Side-chain recognition between a minibinder and a Nocardia ester cyclase

The target was an ester cyclase from Nocardia, or possibly one domain of it: MAPNYQWKTFPARKDGNDMSEQNKATAKRIFDAWNARDFDVFDEVIAADAIDHDPQNPHAEVHGPAALRRQAEMYLAAFPDTRMLVNEQFAEGDFVLTRWTASGTNQGPLMGMPATGKPVVIAGMTVTRHQTDGKIGESWANWDTLGMLQQLGVIPAAQSTSA

The starting design was an 89-residue minibinder: GIKYTFISVEEEDAGDFKLFTYKFKFESLSDLLKFVIAFNKKAQKFNKENRKIFATLTVLFDLRRAGGLFNLTIPVLLRKRTKADDEAD

Computed backbone of the complex, before any changes:
């Protein structure tokens, strides 16, 4: 190869960082869809055979955008005023980590528990693996389910140990 | 493997539950990502194997960046074992 100058004129060799920003934007669209109540977006950004690894349901295996829509509808029935905030995102390779905050008021039943009328604010983190076409093929989500139950008054906040 | 630093674990009694609060530190996003993926797989397996005891493995990732490091706090809430749970083993 001639001097480094010619390598500098071949930027197409290093377009991986374009995918990182595109993957962040794609992952963010999930949360924007929540706020817009527009879940048809899930069909655009989630692969038909995508898998969600939900540690809270050992028998659950979320398959594609329909399963995510069903989950979103369940939580919106319990918290009709849900708002999602993307706090920050990090990307590495095909993965995006999105740190988010959700807020809402418990105005409907949740998993057999009657509505409490109480507000909640919880933090969460979602890792997504993006396919070469940009769609999400796998996801791993963890959120403050303990804090949610405590704020709802279902579990005591009794340990109120200060940090 | 996954490189991380175990910082602490604090155990609290909460009536019928035990709360374990784990803290970890990561110097790279790559190791953090690998850890989250592995942790979710282990948590899912644990919840599948312990469904009879209503044990709840509650995971909160409180990701904070301090000095270029990622700090992770994981509260794990477990229902205390009962006589029925012991008989299942």
């Amino acid at each position: 190869m001639a001097p480094n100058y010619q390598w500098k004129t071949f930027p197409a060799r290093k377009d991986g960082n374009d995918m990182s920003e595109q993957n962040k934007a794609t992952a963010k669209r999930i949360f924007d869809a929540w706020n817009a109540r527009d879940f048809d977006v899930f069909d655009e950004v989630i692969a038909a055979d995508a898998i969600d690894h939900d540690p809270q349901n050992p028998h659950a295996e979320v398959h594609g955008p329909a399963a995510l829509r069903r989950q979103a509808e369940m939580y919106l029935a319990a918290f009709p005023d849900t708002r999602m905030l993307v706090n920050e995102q990090f990307a590495e390779g095909d993965f995006v980590l999105t740190r988010w905050t959700a807020s809402g008021t418990n105005q409907g039943p949740l998993m057999g528990m009657p509505a409490t009328g109480k507000p909640v604010v919880i933090a969460g983190m979602t890792v997504t693996r993006h396919q070469t076409d940009g769609k999400i093929g796998e996801s791993w989500a963890n959120w403050d389910t303990l804090g949610m139950l405590q704020q709802l008054g279902v579990i005591p906040a009794a340990q109120s140990t200060s940090a | 493997g996954i490189k991380y630093t175990f910082i602490s674990v604090e155990e609290e009694d909460a009536g019928d539950f035990k709360l374990f609060t784990y803290k970890f530190k990561f110097e790279s996003l790559s190791d953090l990502l690998k850890f989250v993926i592995a942790f979710n797989k282990k948590a899912q397996k644990f919840n599948k194997e312990n469904r009879k005891i209503f044990a709840t493995l509650t995971v909160l990732f409180d990701l904070r960046r301090a000095g270029g490091l990622f700090n992770l706090t994981i509260p794990v809430l477990l229902r205390k074992r009962t006589k029925a749970d012991d008989e299942a083993d």

The site combined a hydrophobic stretch of the target's sheet (F90, F95, L97, M125, V127, W140), a loop around P55 and Q56, and the segment from N142 to L146. The binder met it mainly with its helix and third strand. All structures and binding outcomes here were computed, and none was measured. Each step was compared with the parent sequence, meaning the best design up to that point.

1. A first look at L33Q, L57F and T58S suggested that they hurt predicted binding. In the binder's helix, L33 had rested on target L97 and V127, whereas glutamine kept only L97. On the third strand, F57 preserved a backbone hydrogen bond to target Q56, and S58 replaced packing against target T145 and L146 with hydrogen bonds to their backbone. A polar amide on a hydrophobic patch was a plausible cost, although the swaps were not separated.

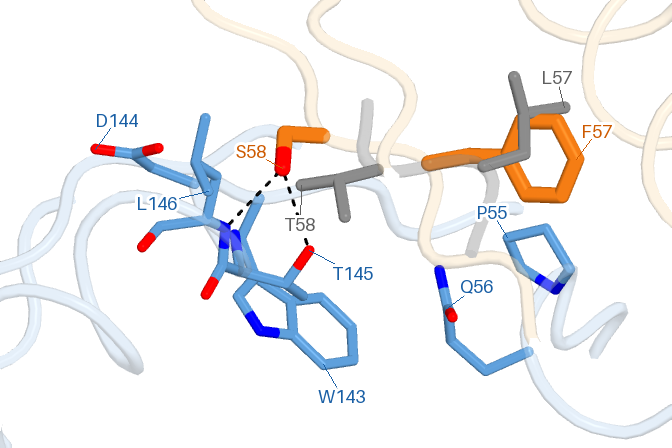
T58S and L57F near target Q56, D144, T145 and L146, with old side chains in gray, new ones in orange and target residues in blue. Here and below, any dashes link polar atoms that lie close in one sampled model; only those that persist from model to model count as bonds in the text.

2. As for L33S, I37F and A43G, the binder ended up with far worse predicted binding. These helix positions had touched target L97 and V127, F95 and W140, and, faintly, P55, respectively. The variant could not be placed reliably, so lost hydrophobic bulk, crowding and a helix loosened by glycine all remained conjectures.

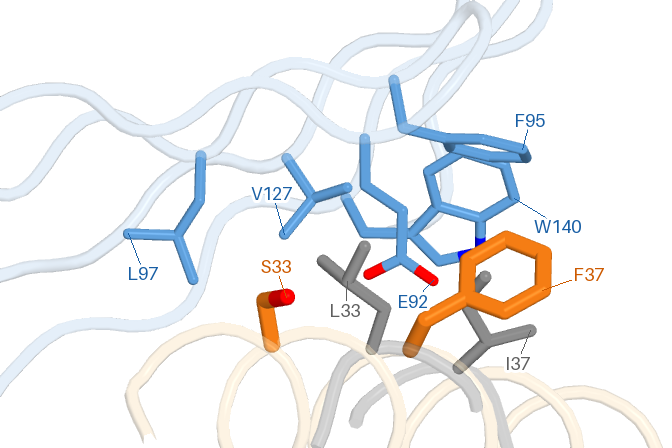
L33S and I37F with target F95, L97, V127 and W140.

3. Once S30K and L57E were introduced, the binder was predicted to bind about as before. K30, in the helix, lay against target E92 in place of a backbone hydrogen bond. E57 gave up the strand's bond to target Q56 and only grazed N142 to D144. Neither bond appeared indispensable, and the parent sequence stayed.

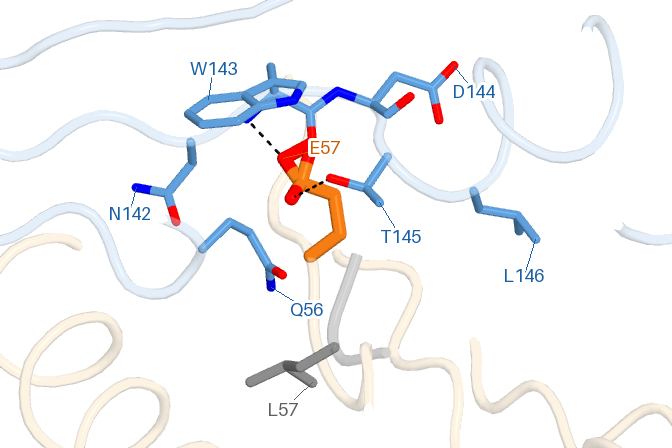
L57E near target Q56 and N142 to L146, with the old binder laid onto the new pose.

4. The single swap A14L seemed to help predicted binding. On the binder's first strand, alanine had made no lasting contact, while leucine brushed target Q150 and I155 to A158. The longer side chain probably extended the hydrophobic rim, although its contacts were light and packing also changed elsewhere. A14L was carried forward.

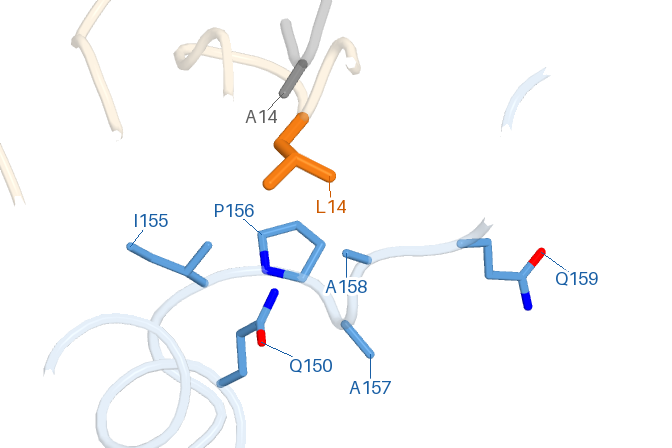
A14L beside target Q150 and I155 to Q159.

5. With T58S alone, modelled binding ended up about as good as before. In this parent sequence, T58 had leaned on target W143 and hydrogen-bonded to its backbone, whereas serine bonded to target D144. One polar contact apparently stood in for another, and the swap was not kept.

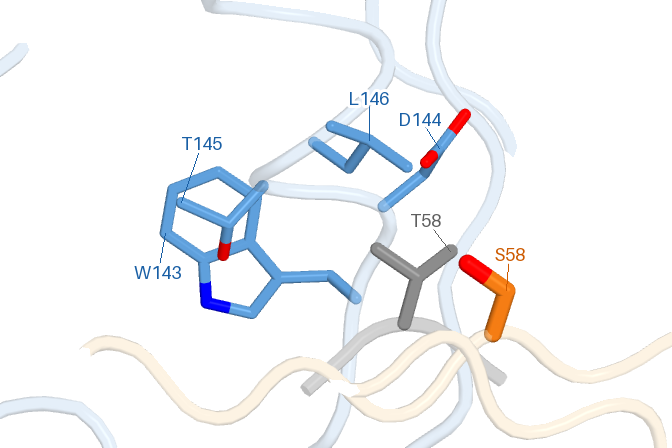
T58S beside target W143, D144, T145 and L146.

6. Once K34Y and L60W were in place, expected binding was much the same. Neither position had held a steady contact. Now Y34, in the helix, reached target T9 and F10, and W60, on the third strand, covered target W143 to L146. The pose shifted and packing was lost elsewhere, including that of binder N40 on target W140, which may have offset the gains. Neither swap was retained.

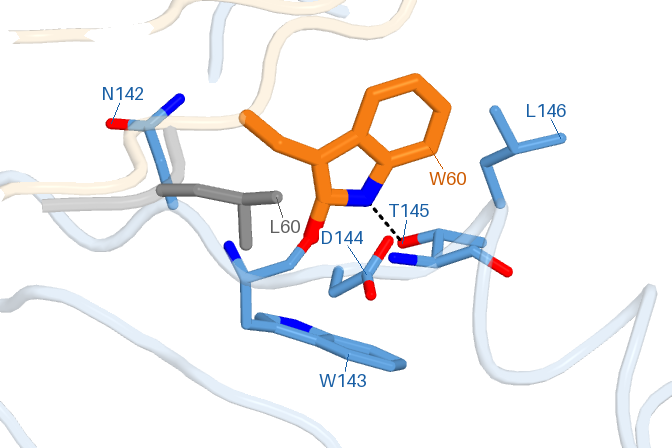
L60W near target N142 to L146, with the old binder superimposed on the new pose.

7. A43E appeared neutral for predicted binding. The helix alanine had only skimmed target P55, while glutamate packed against it and hydrogen-bonded to target Q56 and N142. The cost of stripping water from a carboxylate may have cancelled the new bonds, and the parent sequence kept A43.

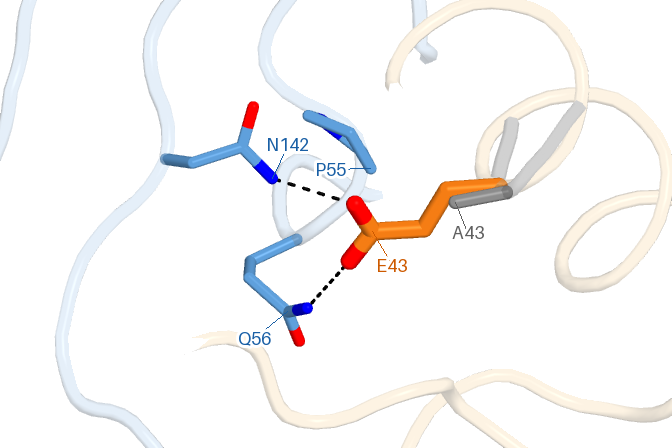
A43E with target P55, Q56 and N142.

8. As for L29G, A43K and L57E, computed binding ended up far worse. In the helix, L29 had packed against target F90 and E92, but glycine scarcely reached F90. K43 met target P55, E57 had no steady partner, and the shifted binder lost hydrogen bonds to target E92 and P55. Since L57E had been tolerated in step 3, suspicion fell on the missing leucine or the added lysine.

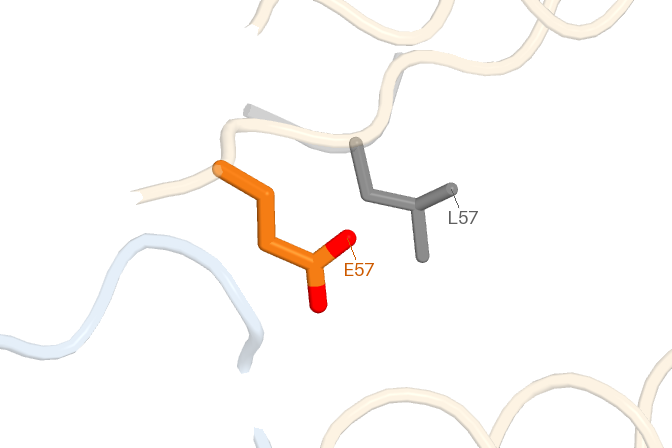
L57E, with the old binder laid onto the new pose and no target residue near enough to draw.

9. Once A38Y and L63H were made, the binder was predicted to hold the target as before. Helix position 38 found no steady partner with either side chain. On the third strand, histidine lay against target F90 as leucine had, suggesting that a ring could serve for that contact. The parent sequence was unchanged.

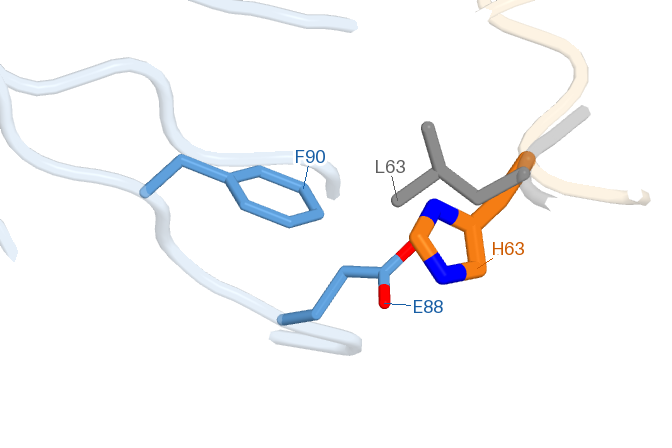
L63H beside target E88 and F90.

10. L33F, tried alone, seemed to hurt predicted binding severely. Leucine had fitted among target F95, L97 and V127, and phenylalanine kept the first two but lost V127, as glutamine had in step 1. Hydrophobicity was evidently not enough at this helix position, which probably required leucine's branched shape.

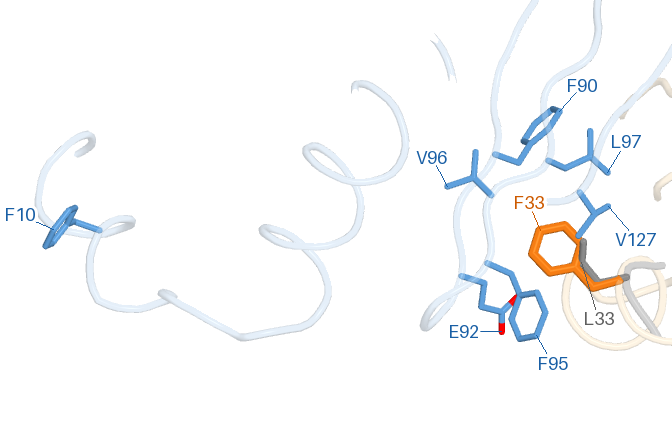
L33F among target F90, E92, F95, L97 and V127.

11. With L33A, A38G and the loop swap F54L, the binder ended up binding far worse in the prediction. A33 lost target F95 and L97 and hardly reached V127, while binder positions 38 and 54 had no steady contacts before or after. An underfilled patch agreed with the other results at position 33, although glycine could also have weakened the helix.

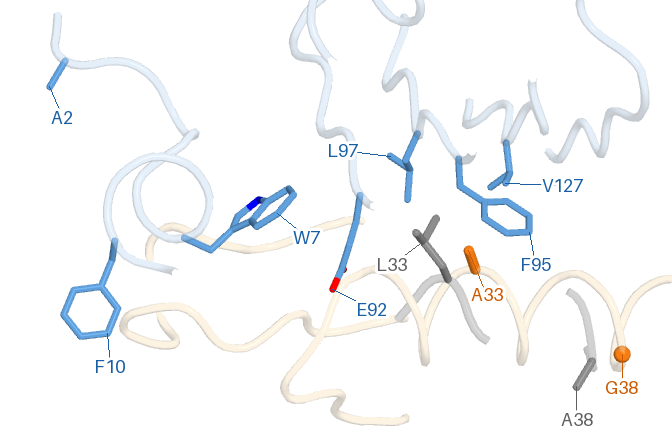
L33A and A38G with target W7, F95, L97 and V127.

12. Once L19W, K34R and T56Y were introduced, the binder was expected to bind more loosely. W19, on the second strand, kept target L146 and added I155 and A158. R34 made no lasting contact, and Y56, like the threonine before it, only brushed the target. Binder K48 and L63 meanwhile lost their packing on target P58 and F90, respectively, but the contacts singled out no cause.

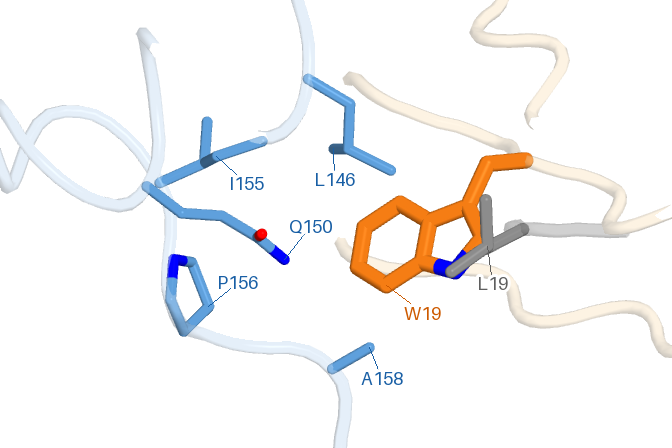
L19W near target L146, Q150, I155 and A158.

13. T56S, L57F and L60F, all on the third strand, together seemed to help predicted binding. L60 had lacked a steady partner, whereas F60 settled against target A123, G124, W143 and D144 in a shifted pose. S56 lost its faint contacts, and F57 lightly touched target P55 and Q56. A flat ring over the small A123 and G124 was the likeliest explanation, though it was not isolated. All three swaps entered the parent sequence.

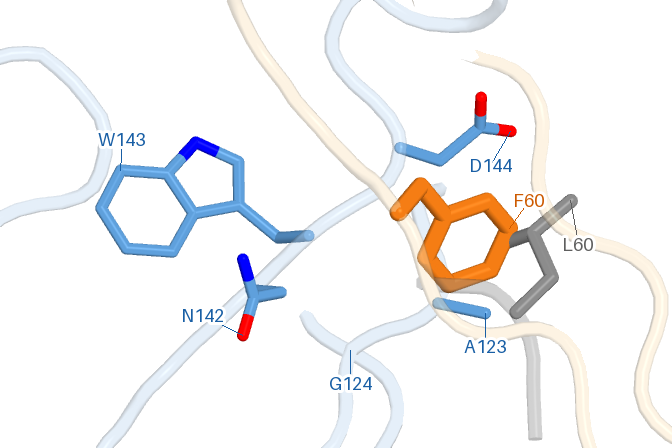
L60F with target A123, G124, W143 and D144, the old binder overlaid on the new pose.

14. As for F57V and L63D, predicted binding ended up worse. V57 exchanged light contact with the target's P55 loop for packing on target N142. Binder L63, which by now lay on target L97 and M125, gave way to an aspartate with no steady contact, and the pose moved. A charge probably suited this hydrophobic surface poorly, although V57 may have shared the blame.

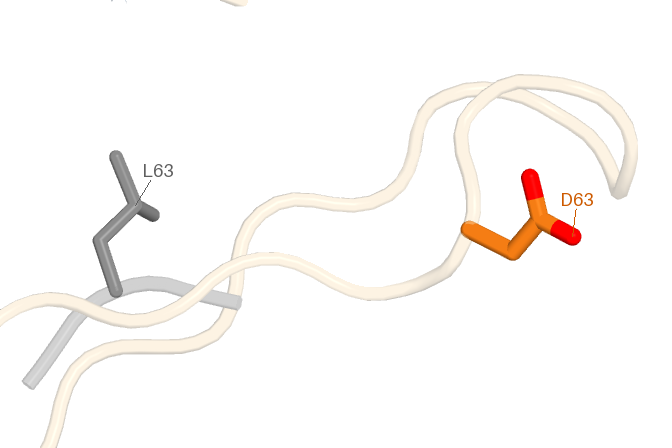
L63D, with the old binder laid onto the new pose and no target residue within drawing range.

15. Once T58S and R65H were made, the binder was predicted to bind more tightly. Both third-strand positions kept their partners, target Q56 and T145 for S58 and target F90 for H65. Elsewhere, binder Q44 regained a hydrogen bond to the backbone of target D54, and binder R64 no longer sat close to target R99. Reduced repulsion between positive charges may have contributed. T58S had been neutral in step 5, but in a different parent sequence, so the credit remained shared and both swaps were kept.

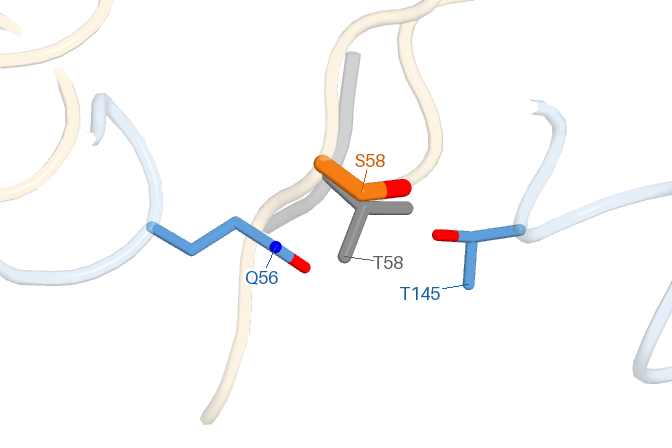
T58S beside target Q56 and T145.

16. S58N, F60L and L77Y appeared to hurt predicted binding greatly. N58 lost target Q56, L60 lost target G124 and W143, and Y77, on the fourth strand, kept target L146 but lost I155. As the pose shifted, binder L14 and F17 also came away from target I155. Thinner packing at both the third strand and the rim probably explained the decline.

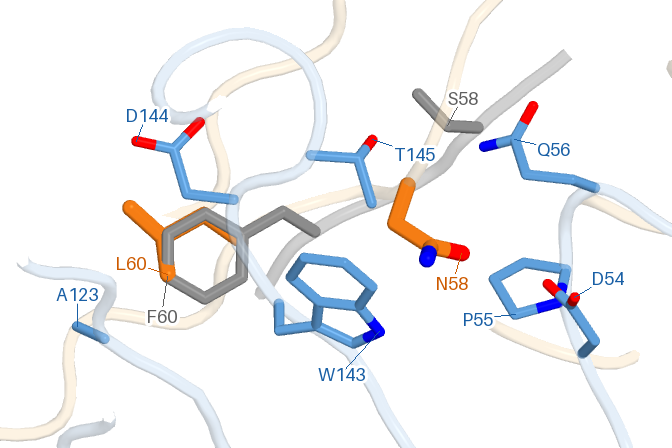
F60L and S58N with target Q56, A123, W143, D144 and T145.

17. With N40Q and F60R, modelled binding ended up far worse. In the helix, the longer Q40 traded a hydrogen bond to target N142 for one to the backbone of target A141. R60 formed a salt bridge with target D144 but gave up A123, G124 and W143, and the pose moved. The ion pair apparently could not make up for the lost ring packing, the altered hydrogen bond, or both.

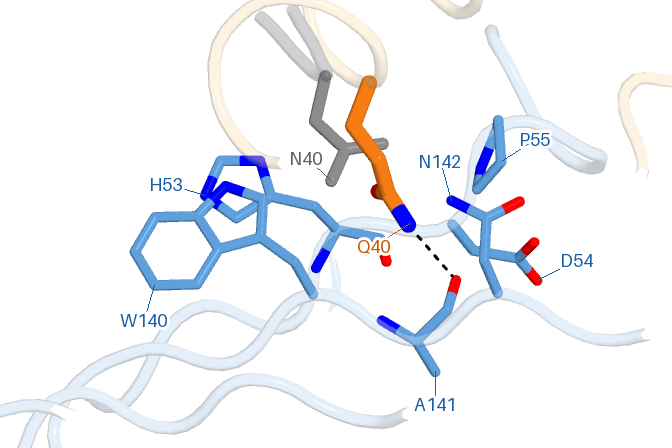
N40Q among target P55, W140, A141 and N142.

The best design was that of step 15, which carried A14L, T56S, L57F, T58S, L60F and R65H and was predicted to bind far better than the start: GIKYTFISVEEEDLGDFKLFTYKFKFESLSDLLKFVIAFNKKAQKFNKENRKIFASFSVFFDLRHAGGLFNLTIPVLLRKRTKADDEAD

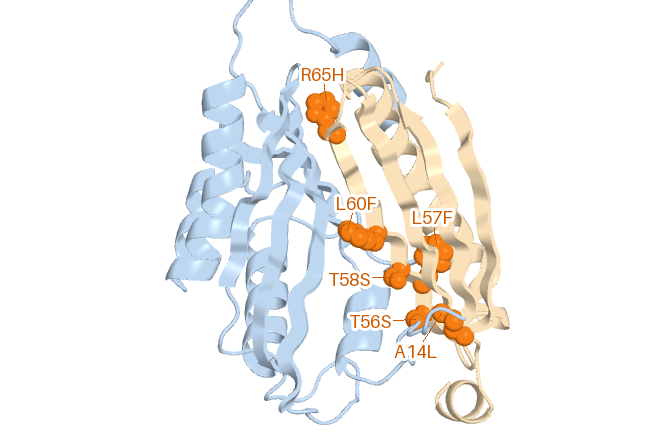
The final complex, with the target in pale blue, the binder in pale orange and side chains that differ from the start as orange spheres.

The predictions favored a binder helix that laid aliphatic side chains (L29, L32, L33, V36, I37) on the target's hydrophobic sheet and offered amides (N40, Q44, N47) to target N142 and the P55 loop. Leucine at binder position 33 was the clearest preference, since every variant with a smaller, polar or aromatic residue there fared worse. On the third strand they favored phenylalanine at 60, over target A123, G124 and W143, a small hydroxyl residue at 58, and an uncharged residue at 63, although this evidence came mostly from combined swaps. At the rim, binder L14, F17, L19 and L77 supplied hydrophobic cover for target L146, L149 and I155.

The features to avoid, on the same qualified evidence, were glycine in the binder's helix, charge at its positions 60 and 63, and perhaps positive charge near target R99. Extra bulk or hydrogen bonds did not by themselves improve predicted binding, particularly when existing packing was lost in exchange.